Side-chain replacements in a nanobody against ribosomal protein eL30

The target was eL30, a protein of the large ribosomal subunit from the archaeal family Desulfurococcaceae. The site comprised its N-terminus, two helical stretches, and a strand leading into a loop.

Target sequence: MSTATVELVKAIQTLGKTGQYKIGFNQSKKLVMLGKAKAAVIAANAPPHVKRDLKYYAKLSNIPVIEFPGTNFELGALIGKPFGVSSMVIIDPGQSNILDLAREVSGNE

Starting nanobody (VHH) sequence: QLQLVESGGGLVQAGGSMRLSCAASRNLVVPLRGWHRQAPGKQRELVAKILLGVTDYADSVKGRFTISRDNTKNTVYLQMNSLKVEDTAVYYCAAEDYLTGESYWGQGTQVTVSS

Co-folded model of the target and the binder:
Amino acid sequence: MSTATVELVKAIQTLGKTGQYKIGFNQSKKLVMLGKAKAAVIAANAPPHVKRDLKYYAKLSNIPVIEFPGTNFELGALIGKPFGVSSMVIIDPGQSNILDLAREVSGNE
Amino acid sequence: QLQLVESGGGLVQAGGSMRLSCAASRNLVVPLRGWHRQAPGKQRELVAKILLGVTDYADSVKGRFTISRDNTKNTVYLQMNSLKVEDTAVYYCAAEDYLTGESYWGQGTQVTVSS
């Protein structure tokens, strides 16, 4: 197990408990385009158009994208949701180091 | 209480194969699952682990062992191929649930590789 995967799981849990985020493709796209998102998170099984579009908008807005290696239901569970989360954006990392991890796994422009 | 139950151990000839199974008594949502082993006179060592479909292996077993997970049965497997005498050990499965912070161990299963 890479240390990066364990750190990412713990950071997403801490984000869910102490931070601010918005879930869903339409909200994620809107907030990235408005410059209000600090990073995006995309589940491994997100639909291709979600991955393509959010990566594109994140590049234009110069924010990192975290490609979460698990399913949408695993991502949802980590932030305490009983449903799948294919994409989300981070507004405030709270006590998590999620933004530091985002820069390590995803380059800014 | 969560229980992990190993099965599949036993005696095998060097060069042979064996598959270990580890069933969890209830669903785990985002678990780190793994296999450890302890040979006589040695400390317990990590063999393989899996989290979110990402696997990692000890160098001594890479290319010979494969960890996998069946989500429908809450079961992980360790497929052991090209077994060597030095693989002889008690094999323990382990789980850590990242939602609850709890860690669990099985009771162990003996694997003996004869020359």
């Amino acid at each position: 197990m890479s240390t990066a995967t364990v750190e990412l799981v713990k950071a997403i849990q801490t984000l869910g408990k102490t931070g601010q985020y918005k879930i869903g493709f339409n909200q994620s796209k809107k907030l990235v385009m408005l410059g209000k998102a600090k990073a995006a998170v995309i589940a491994a099984n997100a639909p291709p158009h979600v991955k393509r579009d959010l990566k594109y908008y994140a590049k234009l807005s110069n924010i990192p994208v975290i490609e979460f290696p698990g399913t949408n239901f695993e991502l949802g569970a980590l932030i305490g949701k009983p449903f799948g989360v294919s994409s989300m954006v981070i507004i405030d990392p709270g006590q998590s180091n999620i933004l530091d991890l985002a820069r390590e796994v995803s380059g800014n422009e | 209480q969560l229980q992990l139950v190993e099965s599949g151990g036993g005696l095998v000839q060097a060069g042979g194969s064996m598959r270990l199974s580890c069933a969890a008594s209830r669903n785990l949502v985002v678990p780190l699952r793994g296999w450890h082993r302890q040979a006589p006179g040695k400390q317990r060592e990590l063999v393989a682990k899996i989290l979110l479909g990402v696997t990692d292996y000890a160098d001594s077993v890479k290319g010979r062992f494969t960890i996998s997970r069946d989500n429908t049965k809450n079961t992980v497997y360790l497929q052991m191929n090209s077994l060597k005498v030095e693989d002889t050990a008690v094999y323990y499965c382990a789980a850590e649930d990242y939602l609850t912070g709890e860690s669990y161990w099985g009771q162990g299963t003996q694997v003996t590789v004869s020359s």

All structures and outcomes described here were predicted by a model, and none was measured. Residues are numbered sequentially along each chain, not by an antibody scheme. Each step was compared with the parent, meaning the best design up to that point.

In the starting model, the binder's CDR2 loop supplied most contacts. Its Leu51 lay against target Thr5 and Val6, its Leu52 among target Val9, Phe68, Pro69, Gly70 and Glu74, and its Val54 against target Pro69. Binder Lys49 and Asp56 met target Met1. Val30 in CDR1 touched target Leu78, and Tyr98 in CDR3 covered target Val6 and Val9.

The first step, p.Leu52Asp + p.Tyr98Asn, was expected to reduce affinity. Both original residues had touched target Val9, whereas the variant could not be placed reliably on the target. Small polar side chains probably suited this nonpolar surface poorly, although the two effects could not be separated.

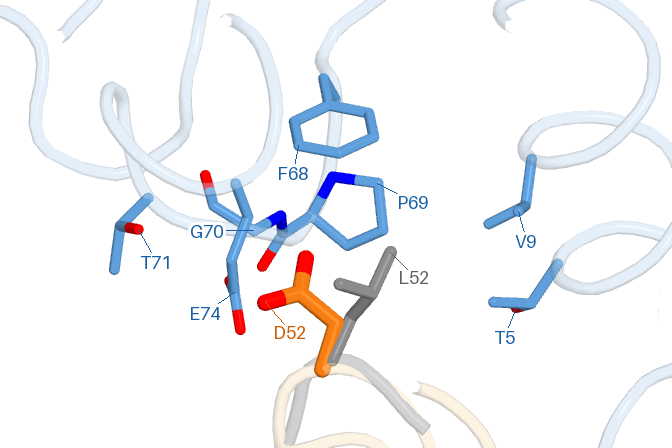
The p.Leu52Asp replacement laid onto the parent's pose near target Val9, Phe68 and Glu74, with the old side chain gray, the new one orange and target residues blue. Throughout, dashed lines are the polar contacts of just the one model drawn; only those that persist from model to model count as bonds in the text.

Next, p.Ile50Arg + p.Leu52Arg was expected to give a weaker binder. Ile50 in CDR2 had made no lasting contact, while Leu52 had sat between the target's helices and loop. No dependable binding arrangement emerged, perhaps because one arginine brought charge into that largely nonpolar patch, or because the other disturbed CDR2.

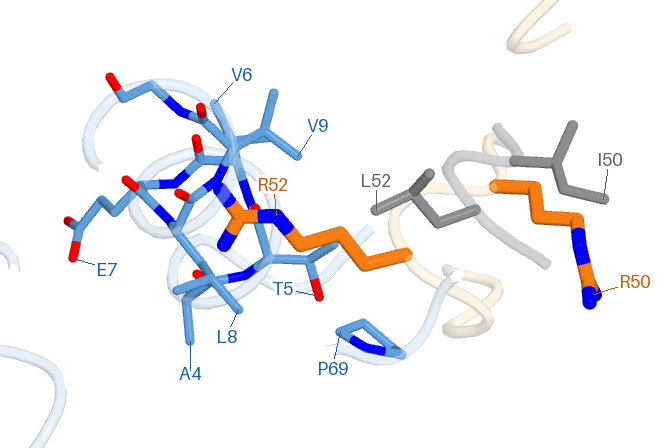
The p.Ile50Arg + p.Leu52Arg pair overlaid on the parent's pose, with target Thr5, Val6, Val9 and Pro69.

Affinity was expected to fall with p.Leu52His. Leucine's contacts around target Val9 and Phe68 gave way to an uncertain pose. Histidine is flatter and more polar, and may have matched that surface less well.

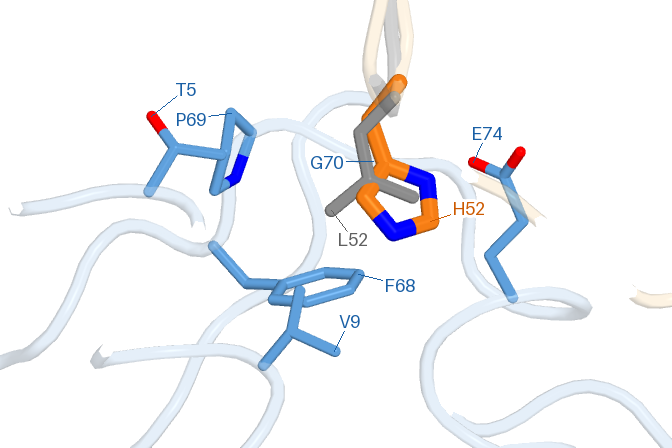
The p.Leu52His replacement on the parent's pose, beside target Val9, Phe68 and Pro69.

In CDR3, p.Tyr98Glu was expected to reduce affinity. The tyrosine had rested on target Val6 and Val9, and with glutamate the model found no convincing complex. A likely reason was the cost of stripping water from a carboxylate beside two valines.

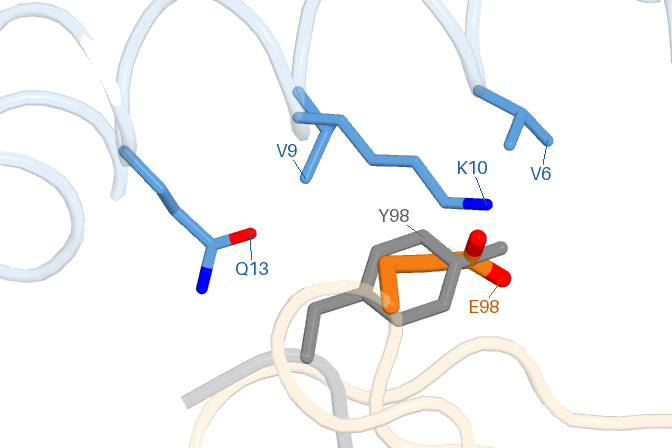
The p.Tyr98Glu replacement on the parent's pose, with target Val6, Val9, Lys10 and Gln13.

The p.Leu51Phe variant was expected to be a weaker binder. Leucine had fitted against Thr5 and Val6 on the target's first helix, but the variant's placement was unresolved. Since phenylalanine is also hydrophobic, size or shape was the more plausible problem.

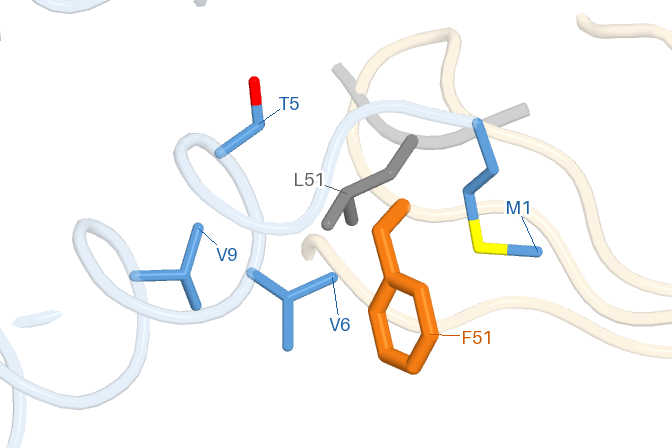
The p.Leu51Phe replacement beside target Met1, Thr5, Val6 and Val9.

With p.Leu52Tyr, a reduction in affinity was expected. No trustworthy pose remained to compare with leucine's packing at target Phe68, Pro69 and Gly70. The long, rigid ring may have needed more room than this patch offered.

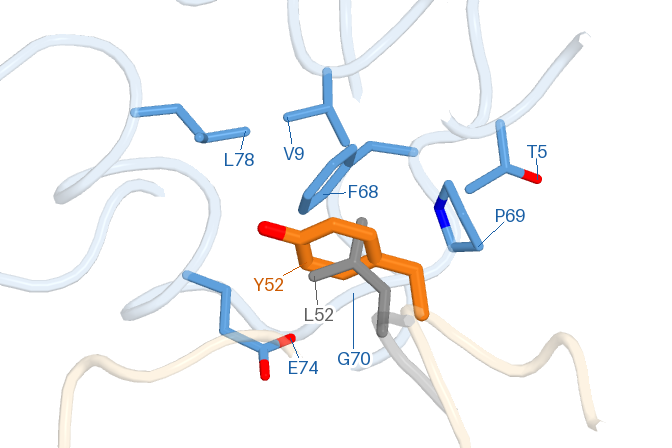
The p.Leu52Tyr replacement among target Val9, Phe68, Pro69 and Glu74.

The following step, p.Leu51Trp, was expected to weaken binding. As with phenylalanine, the contacts with target Thr5 and Val6 could no longer be established. Together, the two steps suggested that large aromatic rings fitted poorly at this position.

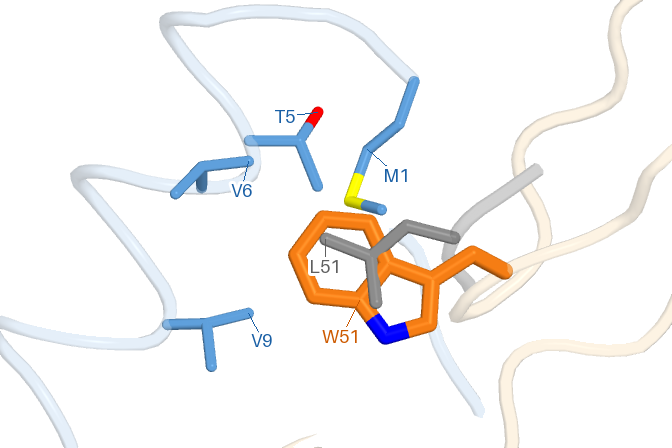
The p.Leu51Trp replacement facing target Met1, Thr5, Val6 and Val9.

In CDR2, p.Gly53Ala was expected to enhance affinity. Glycine had made no consistent contact, whereas the alanine backbone formed a hydrogen bond with the backbone of target Pro69. Neighbouring binder Val54 also gained contacts with target Met1 and Thr5. Alanine restricts backbone motion and may have favored a loop shape suited to the site. This variant became the parent.

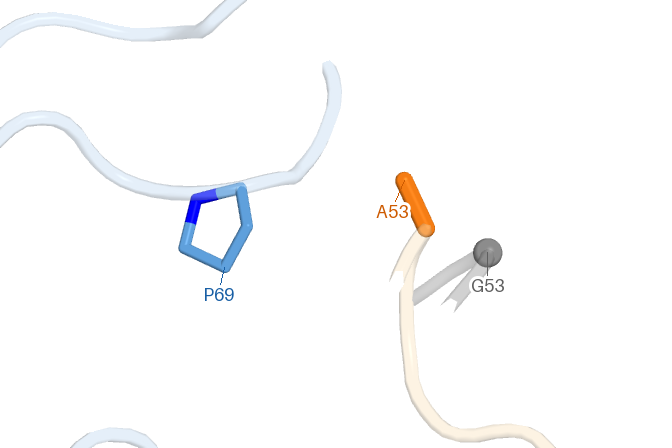
The p.Gly53Ala replacement next to target Pro69.

The pair p.Val29Pro + p.Leu52Ala was expected to reduce affinity greatly. Val29 in CDR1 had only grazed target Ala77, while binder Leu52 had been extensively packed, and the variant had no reliable pose. Alanine may have left leucine's space unfilled, but this step alone could not exclude an effect of proline.

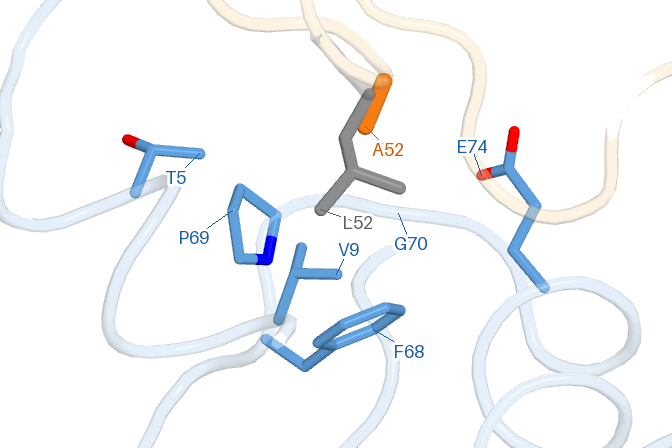
The p.Leu52Ala replacement overlaid on the parent's pose, near target Val9, Phe68 and Glu74.

Combining p.Lys49Tyr + p.Leu52Val was expected to produce a much weaker binder. The parent's lysine had lain against target Met1 and its leucine had reached target Val9 and Phe68, but the new complex was too uncertain to interpret. Added bulk at one position, shorter reach at the other, or both could have been responsible.

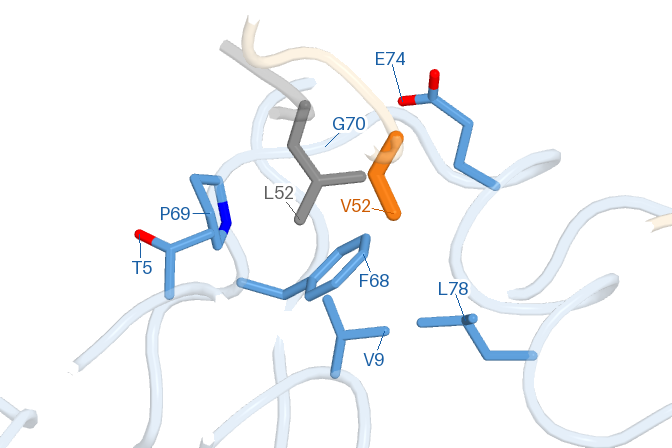
The p.Leu52Val replacement with target Val9, Phe68, Pro69 and Leu78.

In CDR1, p.Pro31Ser was expected to enhance affinity greatly. Neither residue touched the target consistently, so direct contacts did not explain the gain. Elsewhere, binder Tyr98 gained a backbone hydrogen bond with target Gln13 and binder Leu99 met target Ala77, while binder Val30 lost a contact with target Val9. Removing proline's constraint may have let CDR1 and CDR3 settle differently. Ser31 was carried forward with Ala53.

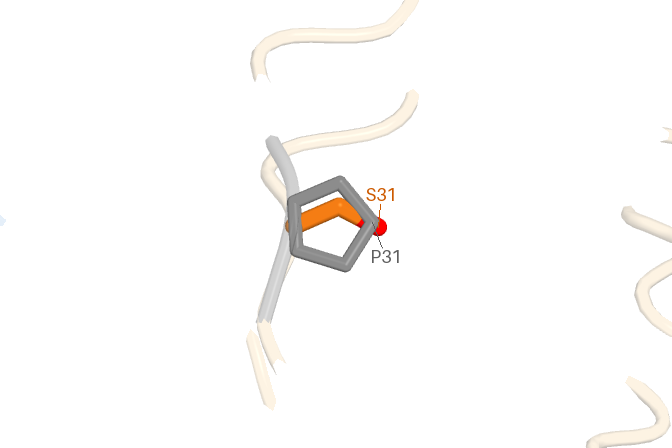
The p.Pro31Ser replacement, with no target residue near enough to be drawn.

On this parent, p.Leu52Val alone was expected to reduce affinity. Valine still touched target Pro69 and Gly70 but no longer reached Val9, Phe68 or Glu74, and binder Ala53 lost its hydrogen bond to target Pro69. Hydrophobic character was apparently not enough without leucine's extra carbon and different branching.

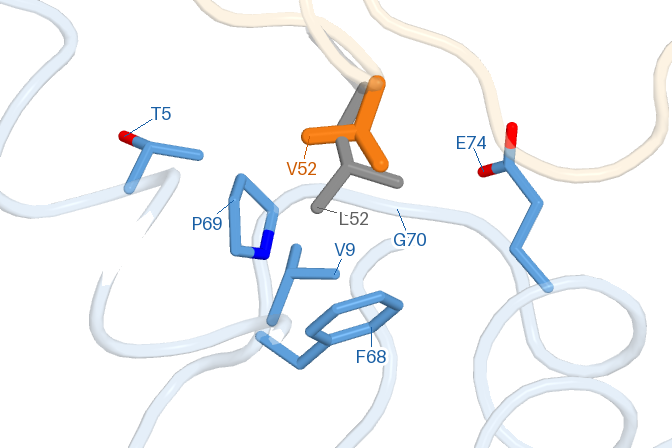
The p.Leu52Val replacement beside target Val9, Phe68, Pro69, Gly70 and Glu74.

A far weaker binder was expected from p.Lys49Asn + p.Leu52Thr. In the parent, Lys49 only brushed target Ser2, while Leu52 retained its broad packing. The variant could not be positioned with confidence. Threonine combines valine's short reach with a polar hydroxyl, a plausible handicap here, though asparagine may also have contributed.

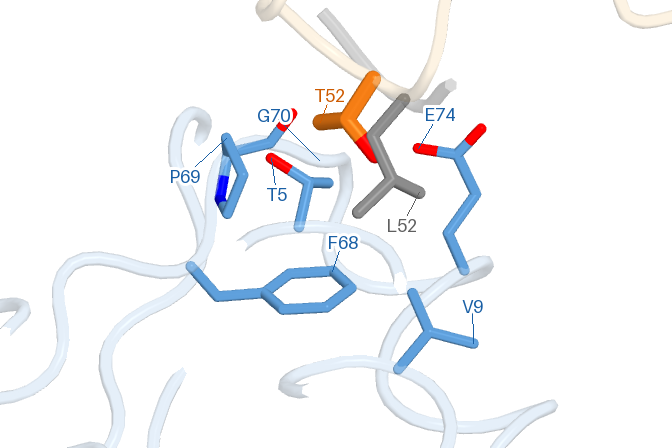
The p.Leu52Thr replacement laid onto the parent's pose, near target Val9, Phe68 and Pro69.

The pair p.Lys49Ala + p.Tyr98Met was expected to give a stronger binder. Ala49 contacted target Met1, where lysine had merely skimmed Ser2. Met98 kept the contact with target Val9 and the backbone hydrogen bond with Gln13, but gave up tyrosine's contacts with Val6 and Lys10. Binder Leu99 gained target Leu78, while the binder's framework Arg69 lost a salt bridge to target Glu74. Better nonpolar fit may have outweighed the losses, but neither replacement could be credited alone. Both entered the parent.

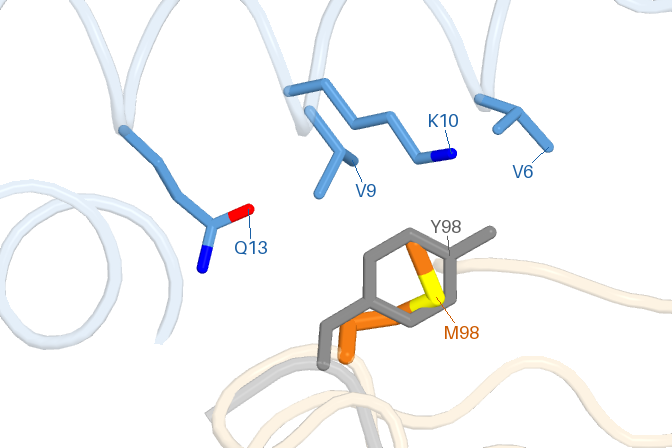
The p.Tyr98Met replacement with target Val6, Val9, Lys10 and Gln13.

By itself, p.Val29Pro was expected to leave affinity essentially unchanged. Proline, like valine, made only glancing contact with target Glu74 and Ala77, and the parent was retained. This tolerance suggested that p.Leu52Ala had driven the earlier paired loss, although the parent had since changed.

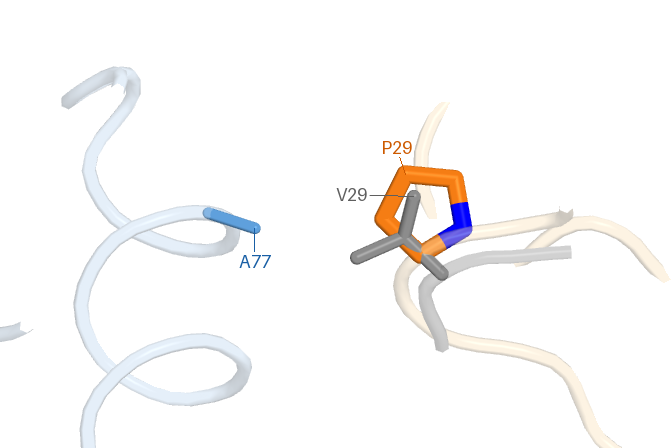
The p.Val29Pro replacement near target Ala77.

At the adjacent CDR1 position, p.Val30Leu was expected to reduce affinity. Leucine touched target Glu74 and Leu78 as valine had, but binder Leu51 lost target Met1 and binder Leu52 lost target Val9. The longer side chain may have nudged CDR2 out of place.

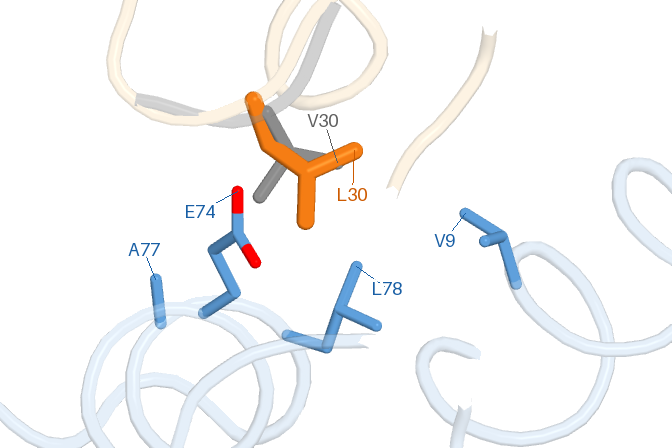
The p.Val30Leu replacement among target Val9, Glu74, Ala77 and Leu78.

The best design overall carried p.Pro31Ser + p.Lys49Ala + p.Gly53Ala + p.Tyr98Met. It was expected to be a much stronger binder than the starting nanobody, and its interface was modelled with confidence.

Final sequence: QLQLVESGGGLVQAGGSMRLSCAASRNLVVSLRGWHRQAPGKQRELVAAILLAVTDYADSVKGRFTISRDNTKNTVYLQMNSLKVEDTAVYYCAAEDMLTGESYWGQGTQVTVSS

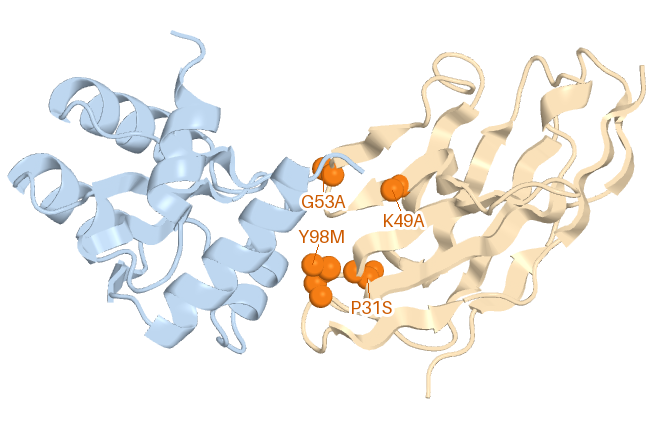
The whole final complex, with the target pale blue, the binder pale orange and side chains that differ from the start as orange spheres.

For this target, the predictions favored a mainly aliphatic binding surface of closely matched size. Binder Leu52 bridged target Val9 and the patch around Phe68, and binder Leu51 lay along the first helix. Binder Val30 and Leu99 covered the helix bearing target Leu78, while binder Leu32, Ala49 and Asp56 gathered around target Met1. Hydrogen bonds involving backbone atoms tied binder Ala53 to target Pro69, Asp56 to target Met1 and Ser2, and Met98 to target Gln13.

Within the binder, the predictions preferred alanine to glycine at 53, serine to proline at 31, and Ala49 with Met98 as a pair, while position 29 tolerated proline. They disfavored shorter, polar, charged or aromatic residues at 52, large rings at 51, glutamate at 98 and the extra length of leucine at 30.